# Designing a nanobody against a DUF1801 domain-containing protein from Micrococcales

Target sequence: MTAADTPAAATPGTVDEYVAGFPDDVRPVLEQVRDALRRALPGAEEKIRYGMPALMFADRYGIHFAGWKKHVGLYPVGELEPDLEVEVAPHRAKKDTLQFFYRDDVPYELIERVARSLAQRHTG

Starting nanobody (both chains are numbered sequentially): QVQLQESGGGLVQPGGSLRLSCAASGSIDDFNSVGWYRQPPGKQREWVATIYYFGMTQYADSVKGRFAISRDNAKNTVYLQMNDLKPEDTAVYYCNAGIEMEESWGQGTQVTVSS

Predicted structure:
Amino acid sequence: MTAADTPAAATPGTVDEYVAGFPDDVRPVLEQVRDALRRALPGAEEKIRYGMPALMFADRYGIHFAGWKKHVGLYPVGELEPDLEVEVAPHRAKKDTLQFFYRDDVPYELIERVARSLAQRHTG
Amino acid sequence: QVQLQESGGGLVQPGGSLRLSCAASGSIDDFNSVGWYRQPPGKQREWVATIYYFGMTQYADSVKGRFAISRDNAKNTVYLQMNDLKPEDTAVYYCNAGIEMEESWGQGTQVTVSS
Repeated sequence: MTAADTPAAATPGTVDEYVAGFPDDVRPVLEQVRDALRRALPGAEEKIRYGMPALMFADRYGIHFAGWKKHVGLYPVGELEPDLEVEVAPHRAKKDTLQFFYRDDVPYELIERVARSLAQRHTG
Repeated sequence: QVQLQESGGGLVQPGGSLRLSCAASGSIDDFNSVGWYRQPPGKQREWVATIYYFGMTQYADSVKGRFAISRDNAKNTVYLQMNDLKPEDTAVYYCNAGIEMEESWGQGTQVTVSS
């Protein structure tokens, strides 16, 4: 059983409910990450997958974000085109993970461009 | 990868209580979520309850007010307290964890509610 084939509708909670449960100092960051993803993926279905928000941009592909104690994570972000890869390099934590720490200025415009790039790869 | 093991199932009379445990083989501090699902005899698996990283909980309508999910990070364990059990709660109960872009499932524990 692969992660890509697991039913995403197993958790009926909403992305609104997920974000609303965060502390006041984190919630605006999550909303702005969500907004950046919405701008990159207009009309994308939003749902909870793997216990975190996802915006879907193909039958079973999505970009996910999750709030943590000190950062927001973005998943999965595989290898990107060279120019964009240079920009995301400071944010890479694992091979397919980007981390954006709350105490830094979170680069919402970069996040939007990453999401747009990933969507183009899976839709053509 | 993290392994999950459910325990605490059994036979109980209607109106009774059980507490299920989901023990993880490693730290649960950084799990996105832990959830409980159940599969009644001859039916599809259905969602029961979820606890998220920051401690938010959600419940299926059929169990609200009777079931409570909680976690103990020091013991790497998530619990499902089931009160006022009914025959329709009879099922194999599975825990599920979201860990980054992966899922793990336990093997299940049987709960039977019968006179």

The structures and binding effects described here may be plausible, but they are computed predictions, not measurements.

## Candidate 1

Q: The baseline, meaning the best design so far, begins as the starting nanobody. Its CDR3 residue E100 forms a salt bridge with target K94. Does E100->V make it a better predicted binder?

A: No, it is about the same, so E100 stays. Valine gives up the salt bridge and rests against target Y75. The new nonpolar contact may offset the lost charge pair.

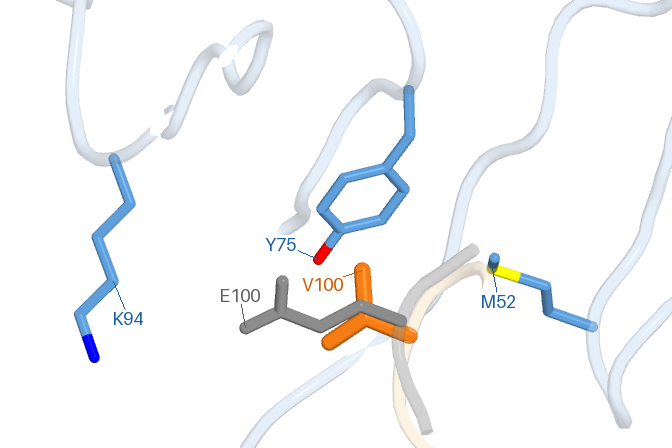
E100->V near target M52, Y75 and K94, with the old side chain gray, the new one orange and target residues blue. In every panel, a dashed line is a polar contact in that particular model; a bond that most other predictions lack is treated as absent in the text.

## Candidate 2

Q: Binder E103, in CDR3, lies against target Y50. Would E103->P change the predicted binding relative to the baseline?

A: Yes, it weakens, and the edit is dropped. Proline still meets Y50, but the pose shifts, and binder N32 trades its hydrogen bond to the Y50 backbone for one to the backbone of target G67. Proline's rigid ring may bend CDR3 in a way that unseats the binder.

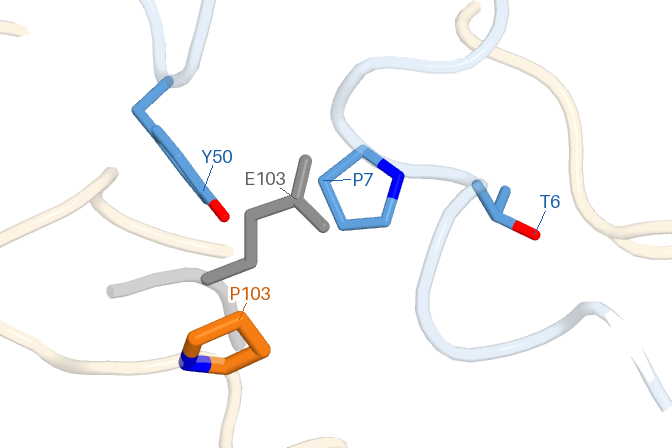
E103->P beside target T6, P7 and Y50.

## Candidate 3

Q: Binder D30, in CDR1, only grazes target W68. Does the D30->I candidate gain or lose predicted affinity?

A: Neither, to any real extent, and the baseline stands. Isoleucine makes equally little contact with W68. A hydrophobic side chain could suit a tryptophan, but this one probably sits too far out to benefit.

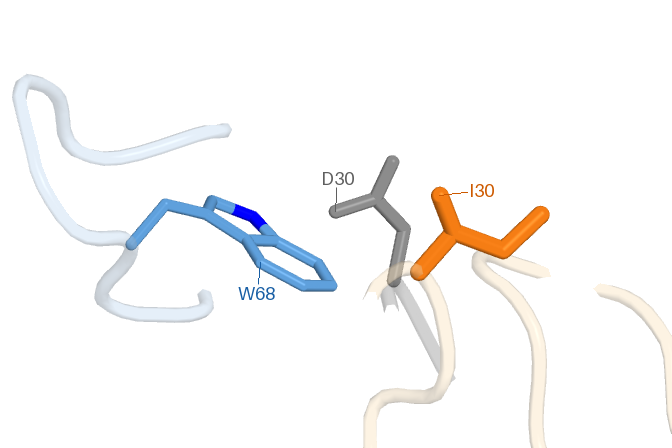
D30->I with target W68.

## Candidate 4

Q: D30->L replaces the same aspartate at the fringe of target W68. How is this candidate predicted to fare against the baseline?

A: About equally, so D30 remains. Leucine branches farther from the backbone than isoleucine, yet it too just skims W68. Position 30 appears to contribute little with any of these side chains.

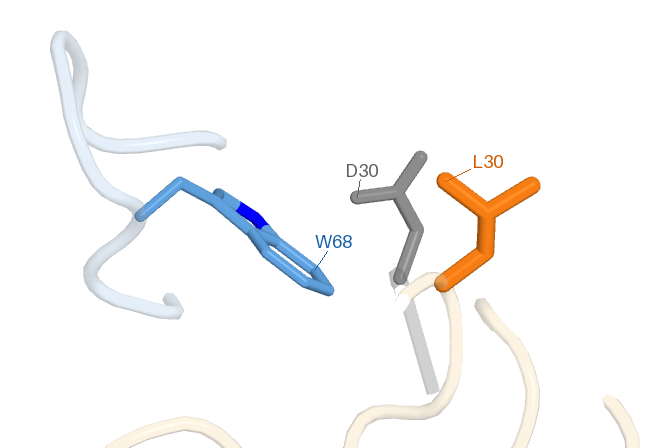
D30->L with target W68.

## Candidate 5

Q: Binder F31, in CDR1, has only marginal contact with target W68. Would F31->N be a step backward?

A: Yes, predicted binding worsens, and F31 is kept. Asparagine is just as marginal, but the pose moves. Binder N32 loses its hold on target Y50 and G51, binder F54 leaves W68, and binder Y53 picks up new contacts. The phenylalanine may support the shape of CDR1, which would let it matter without touching much of the target.

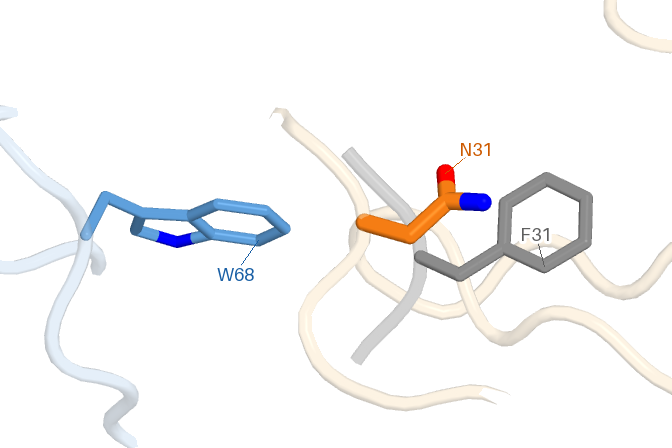
F31->N with target W68.

## Candidate 6

Q: Binder Y53, in CDR2, leans on target W68 and hydrogen-bonds to the backbone of target K69. Would Y53->N hurt how the binder sticks?

A: No, it is predicted to help, and this candidate becomes the baseline. Asparagine keeps the W68 contact and bonds to the backbone of target G67 instead. Its short amide may fit this stretch of backbone better than a long tyrosine, enough to outweigh losses elsewhere, including the hydrogen bond from binder Q58 to target E17.

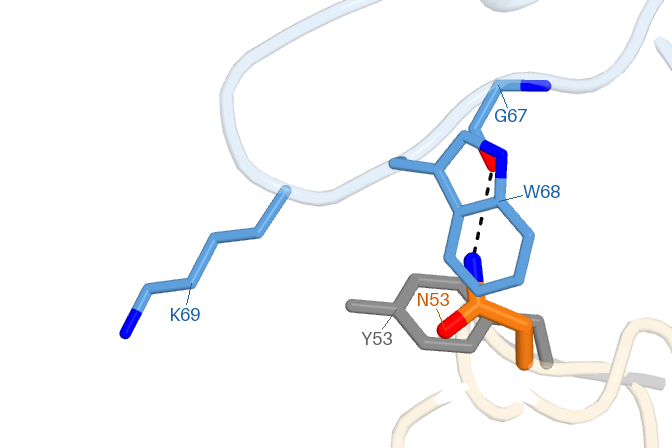
Y53->N beside target G67, W68 and K69.

## Candidate 7

Q: Binder N53 now bonds to the target G67 backbone and touches W68. Does N53->D improve the binder?

A: No, it is predicted to be far worse, so N53 stays. Aspartate still touches W68, but the G67 bond disappears, and new contacts from binder N32 and E100 do not compensate. Though nearly the same shape as asparagine, aspartate cannot donate a side-chain hydrogen bond, and its charge would be unwelcome beside a backbone carbonyl.

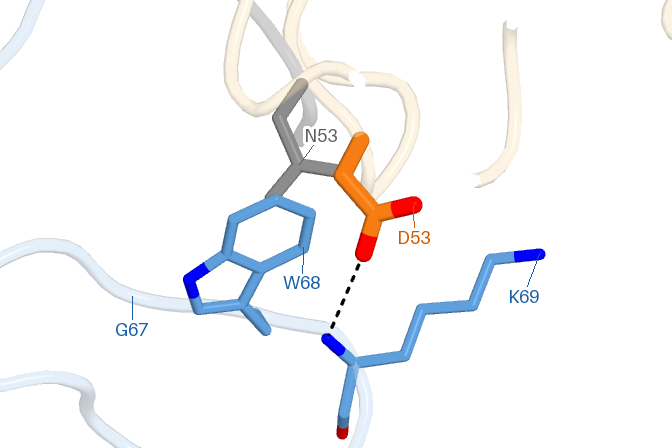
N53->D beside target G67, W68 and K69.

## Candidate 8

Q: In CDR1, binder F31 brushes target W68, and S33 brushes target Y50 and G51. In CDR3, E103 rests on target A8 and Y50. Would F31->K, S33->L and E103->Q together alter predicted binding?

A: Yes, it becomes much weaker, and none is kept. The candidate has no reliable pose from which to read contacts. Losing F31 may disturb CDR1, or leucine may crowd the target loop, but the edits cannot be judged separately.

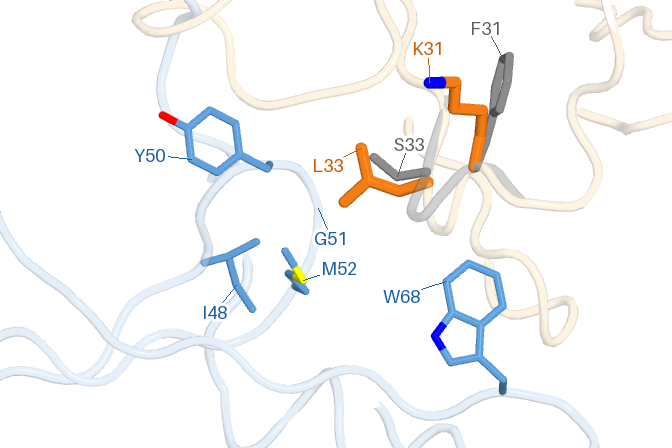
S33->L and F31->K overlaid on the baseline's pose, with target I48, Y50, G51, M52 and W68.

## Candidate 9

Q: Binder D29, in CDR1, skims target W68. Binder N32 bonds to the target Y50 backbone and touches G51, while N53 bonds to the target G67 backbone and touches W68. Does the candidate with D29->V, N32->L and N53->E gain or lose affinity?

A: It loses a great deal of predicted affinity, and the baseline holds. No dependable placement emerges. Neither leucine nor glutamate can donate a side-chain hydrogen bond as asparagine does, a plausible cause, though no single edit can be blamed.

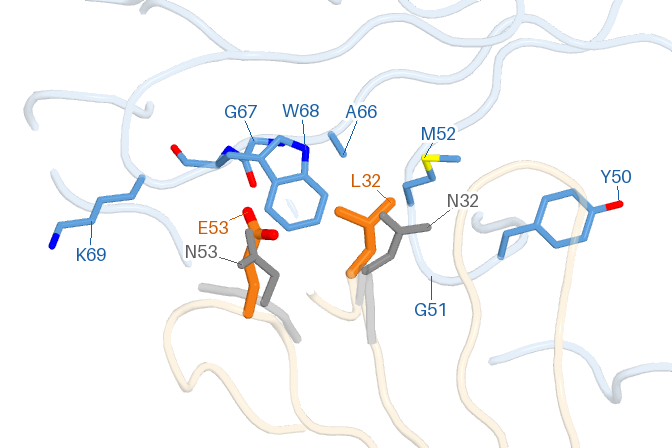
N32->L and N53->E overlaid on the baseline's pose, with target Y50, G51, M52, G67, W68 and K69.

## Candidate 10

Q: Binder F54, in CDR2, sits against target Y18, G21 and F22. How does F54->Q compare with the baseline?

A: It fares better in the prediction and becomes the new baseline. Glutamine keeps F22 and reaches target W68 and K69 in place of Y18 and G21. A flexible polar side chain may suit this spot better than a bulky ring, although the contacts alone do not explain the gain.

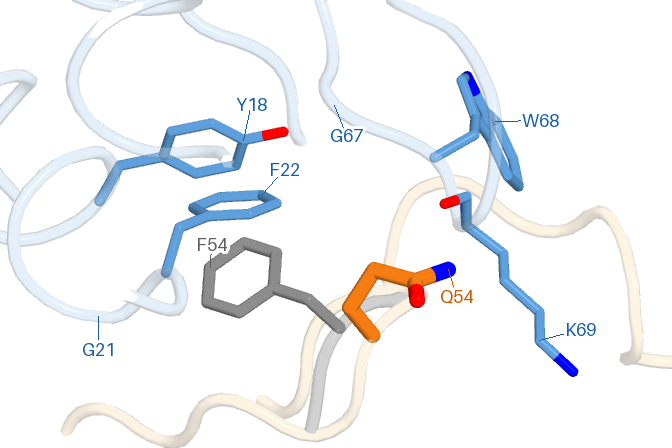
F54->Q among target Y18, G21, F22, G67, W68 and K69.

## Candidate 11

Q: Binder D29 lies at the edge of target W68, binder Q54 meets target F22, W68 and K69, and binder E103 meets target Y50. Would D29->Y, Q54->P and E103->T set the binder back?

A: Yes, predicted binding worsens sharply, and all are discarded. Tyrosine gains no real purchase on W68, proline retains only F22, and threonine hardly reaches Y50. Thinner contact from both CDR2 and CDR3 may be responsible, perhaps along with backbone strain from proline.

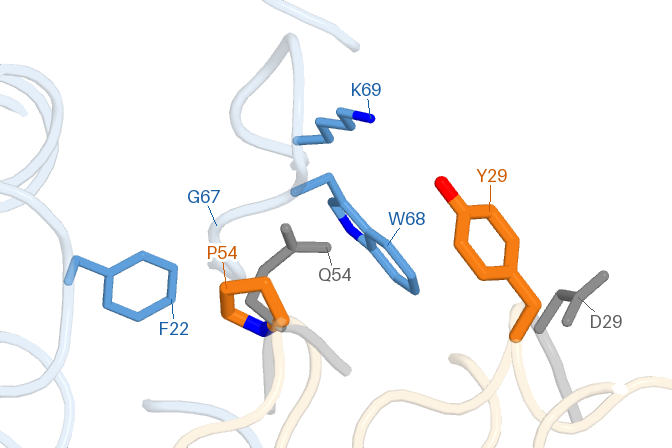
Q54->P and D29->Y with target F22, G67, W68 and K69.

## Candidate 12

Q: Binder E103 still lies against target Y50. Would E103->I harm binding?

A: No, the prediction shows no real effect, and the baseline is unchanged. Isoleucine takes over the Y50 contact. This suggests that the glutamate's charge is dispensable, and that the trouble with proline lay in its backbone constraint.

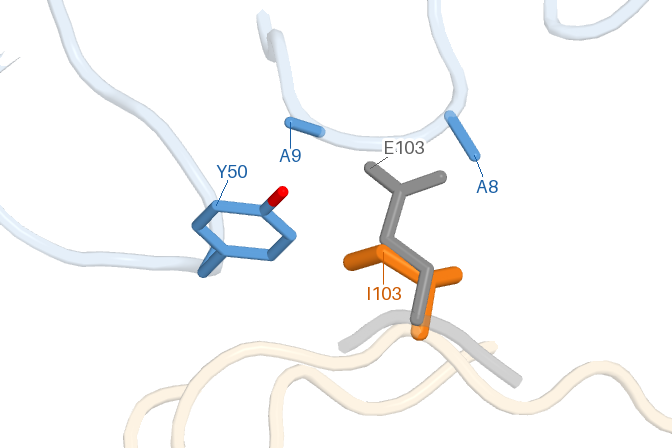
E103->I beside target A8, A9 and Y50.

## Candidate 13

Q: Binder N32 bonds to the target Y50 backbone and touches G51 and M52. Binder Q58, in CDR2, sits loosely by target G13, T14, E17 and Y18, and binder E103 contacts target Y50. Do N32->G, Q58->E and E103->V make a better binder?

A: No, a far worse one by prediction, with no trustworthy pose, so none is adopted. Glycine removes the side chain that meets the Y50 loop, and glutamate brings negative charge near target E17. Either could hurt, but their effects are not isolated.

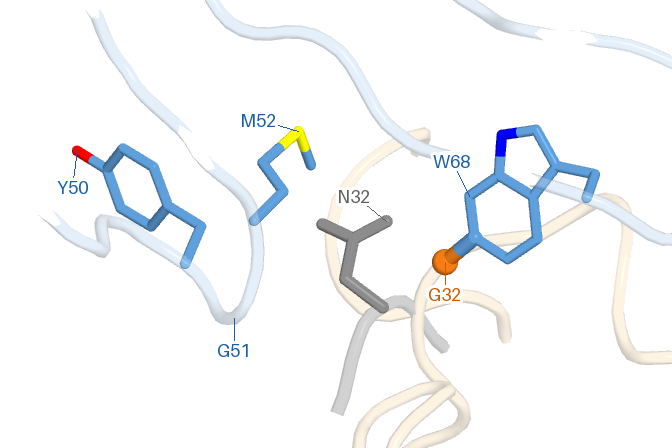
N32->G beside target Y50, G51, M52 and W68.

## Candidate 14

Q: Binder D30 grazes target W68. In CDR2, binder Y52 rests against target Y18 and G51, and N53 engages target G67 and W68. Would D30->T, Y52->L and N53->R leave binding any different?

A: Yes, it is predicted to be much weaker, and the baseline stays. The complex cannot be placed with confidence. Since position 30 has tolerated other edits, the likelier causes are the lost ring at 52 and the long, charged arginine at 53.

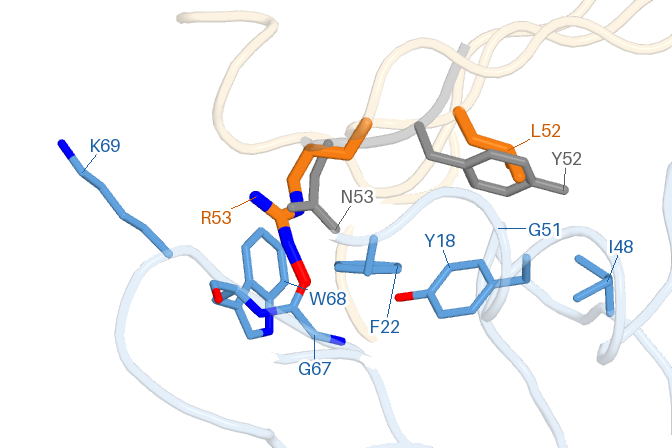
Y52->L and N53->R with target Y18, F22, I48, G51, G67, W68 and K69.

## Candidate 15

Q: N53->M on its own replaces the binder amide that bonds to the target G67 backbone and touches W68. Is affinity gained or lost?

A: Predicted affinity drops steeply, so N53 is retained. Methionine touches both G67 and W68 but forms no hydrogen bond. Binder Q54 and Q58 gain bonds to the target Y18 backbone and E17, respectively, without rescuing the candidate. As with aspartate, proximity seems a poor substitute for a hydrogen-bond donor.

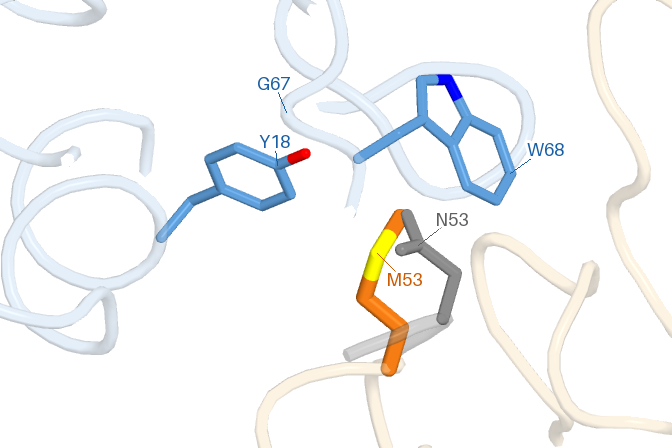
N53->M with target Y18, G67 and W68.

## Candidate 16

Q: Binder Y52 is in contact with target Y18 and G51. How does Y52->F fare against the baseline?

A: About equally in the prediction, and tyrosine stays. Phenylalanine keeps both contacts and adds target I48, while binder S33 settles against G51. In this baseline, the aromatic ring appears to matter more than the hydroxyl.

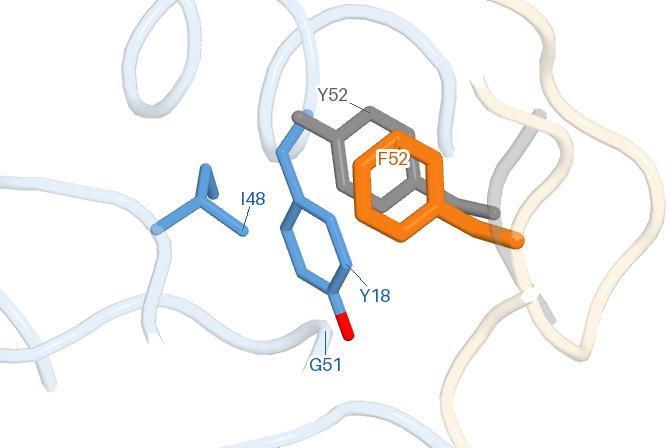
Y52->F among target Y18, I48 and G51.

## Candidate 17

Q: Binder Q58 only brushes target G13, T14, E17 and Y18. In CDR3, binder M101 contacts target Y50, H64 and P76, and E103 contacts Y50. Would Q58->K, M101->V and E103->I be a step backward?

A: No, they are a predicted step forward, and all enter the baseline. Lysine lies against G13 and forms a salt bridge with E17. Valine keeps methionine's partners and adds target Y75, while isoleucine holds Y50. Binder Y52 gains target T11 and a bond to the P12 backbone, and binder Q54 bonds to the Y18 backbone while leaving W68.

E103->I alone was neutral earlier, so the charge pair and the compact valine are the likelier contributors, though neither is tested singly.

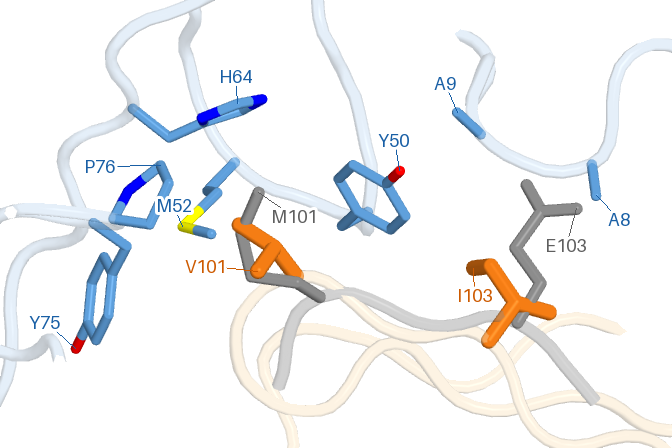
M101->V and E103->I with target A8, A9, Y50, M52, H64, Y75 and P76.

## Candidate 18

Q: Binder Y52 now touches target T11, Y18 and G51 and bonds to the P12 backbone. Would Y52->L hurt how the binder sticks?

A: Yes, it is predicted to hurt badly, and Y52 is kept. Leucine holds Y18 and G51 but loses T11 and the P12 bond, and binder M56 comes off target E17. Since phenylalanine was tolerated earlier, the ring's reach and flat shape probably matter, though the hydroxyl may now count too.

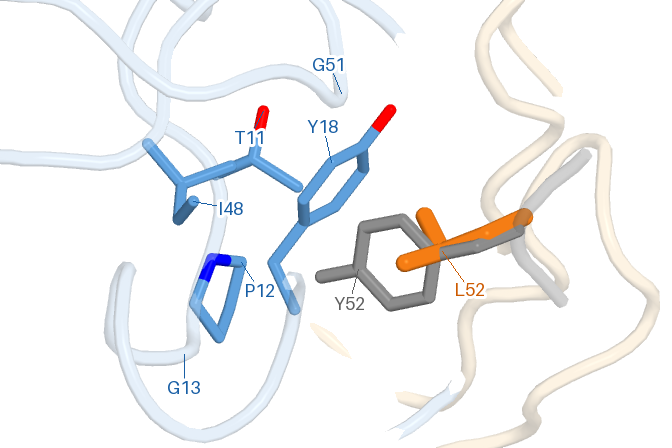
Y52->L among target T11, P12, G13, Y18, I48 and G51.

## Candidate 19

Q: Binder Y52 engages target T11, P12, Y18 and G51. In CDR3, G98 skims target Y50, while E100 touches target Y75, pairs with K94 and hydrogen-bonds to T97. Do Y52->W, G98->S and E100->V make a better binder?

A: No, the prediction is far worse, with no credible pose, and the baseline stands. Tryptophan may be too large, and serine may restrict CDR3. E100->V was neutral earlier but now removes a better-connected residue. The cause remains unresolved.

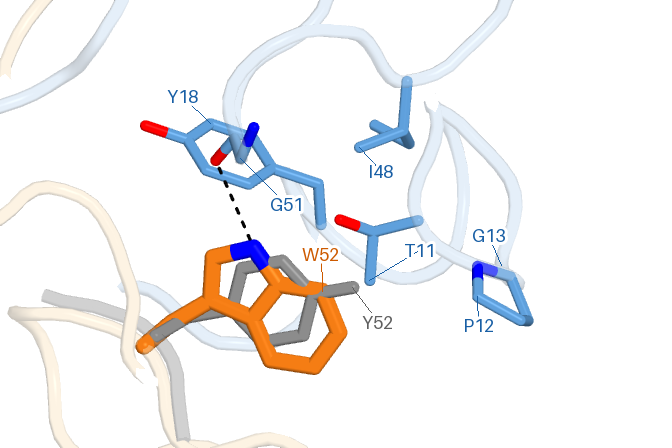
Y52->W among target T11, P12, G13, Y18, I48 and G51.

## The best design and what the target favors

Candidate 17 is the best overall, carrying Y53->N, F54->Q, Q58->K, M101->V and E103->I. Its modelled interface is confident, and it is predicted to bind far better than the starting nanobody.

Final sequence: QVQLQESGGGLVQPGGSLRLSCAASGSIDDFNSVGWYRQPPGKQREWVATIYNQGMTKYADSVKGRFAISRDNAKNTVYLQMNDLKPEDTAVYYCNAGIEVEISWGQGTQVTVSS

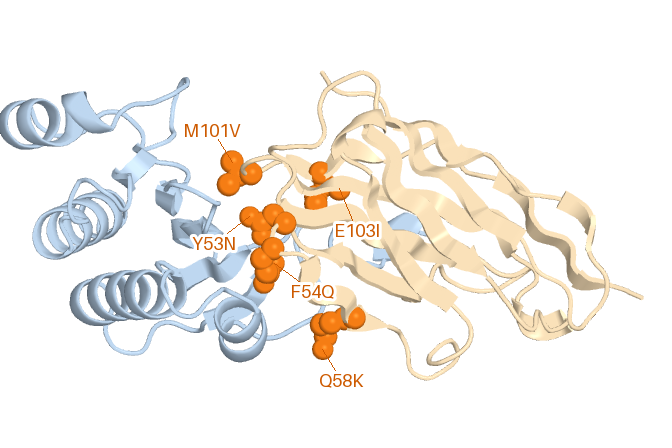
The whole final complex, with the target pale blue, the binder pale orange and side chains that differ from the start as orange spheres.

In CDR2, the predictions favor a small, neutral hydrogen-bond donor at binder position 53, facing the target G67 backbone. They also favor a tyrosine-sized ring at 52, against target Y18 and G51, and glutamine over phenylalanine at 54, near target F22. The best design pairs lysine at 58 with E17 on the target's helix.

Around the target's Y50 loop, the favored arrangement has binder N32 bonding to the backbone, with F31 retained beside it. Valine at binder 101 fits among target Y50, H64, Y75 and P76, and 103 accepts glutamate or isoleucine. Binder E100 pairs with target K94, although valine was tolerated there early on.

The clearest edits to avoid are aspartate or methionine at binder 53, leucine at 52, asparagine at 31 and proline at 103. Every candidate that replaces N32 is also predicted to bind much worse, though always alongside other edits. Adding hydrophobic bulk at binder 30 brings no predicted benefit.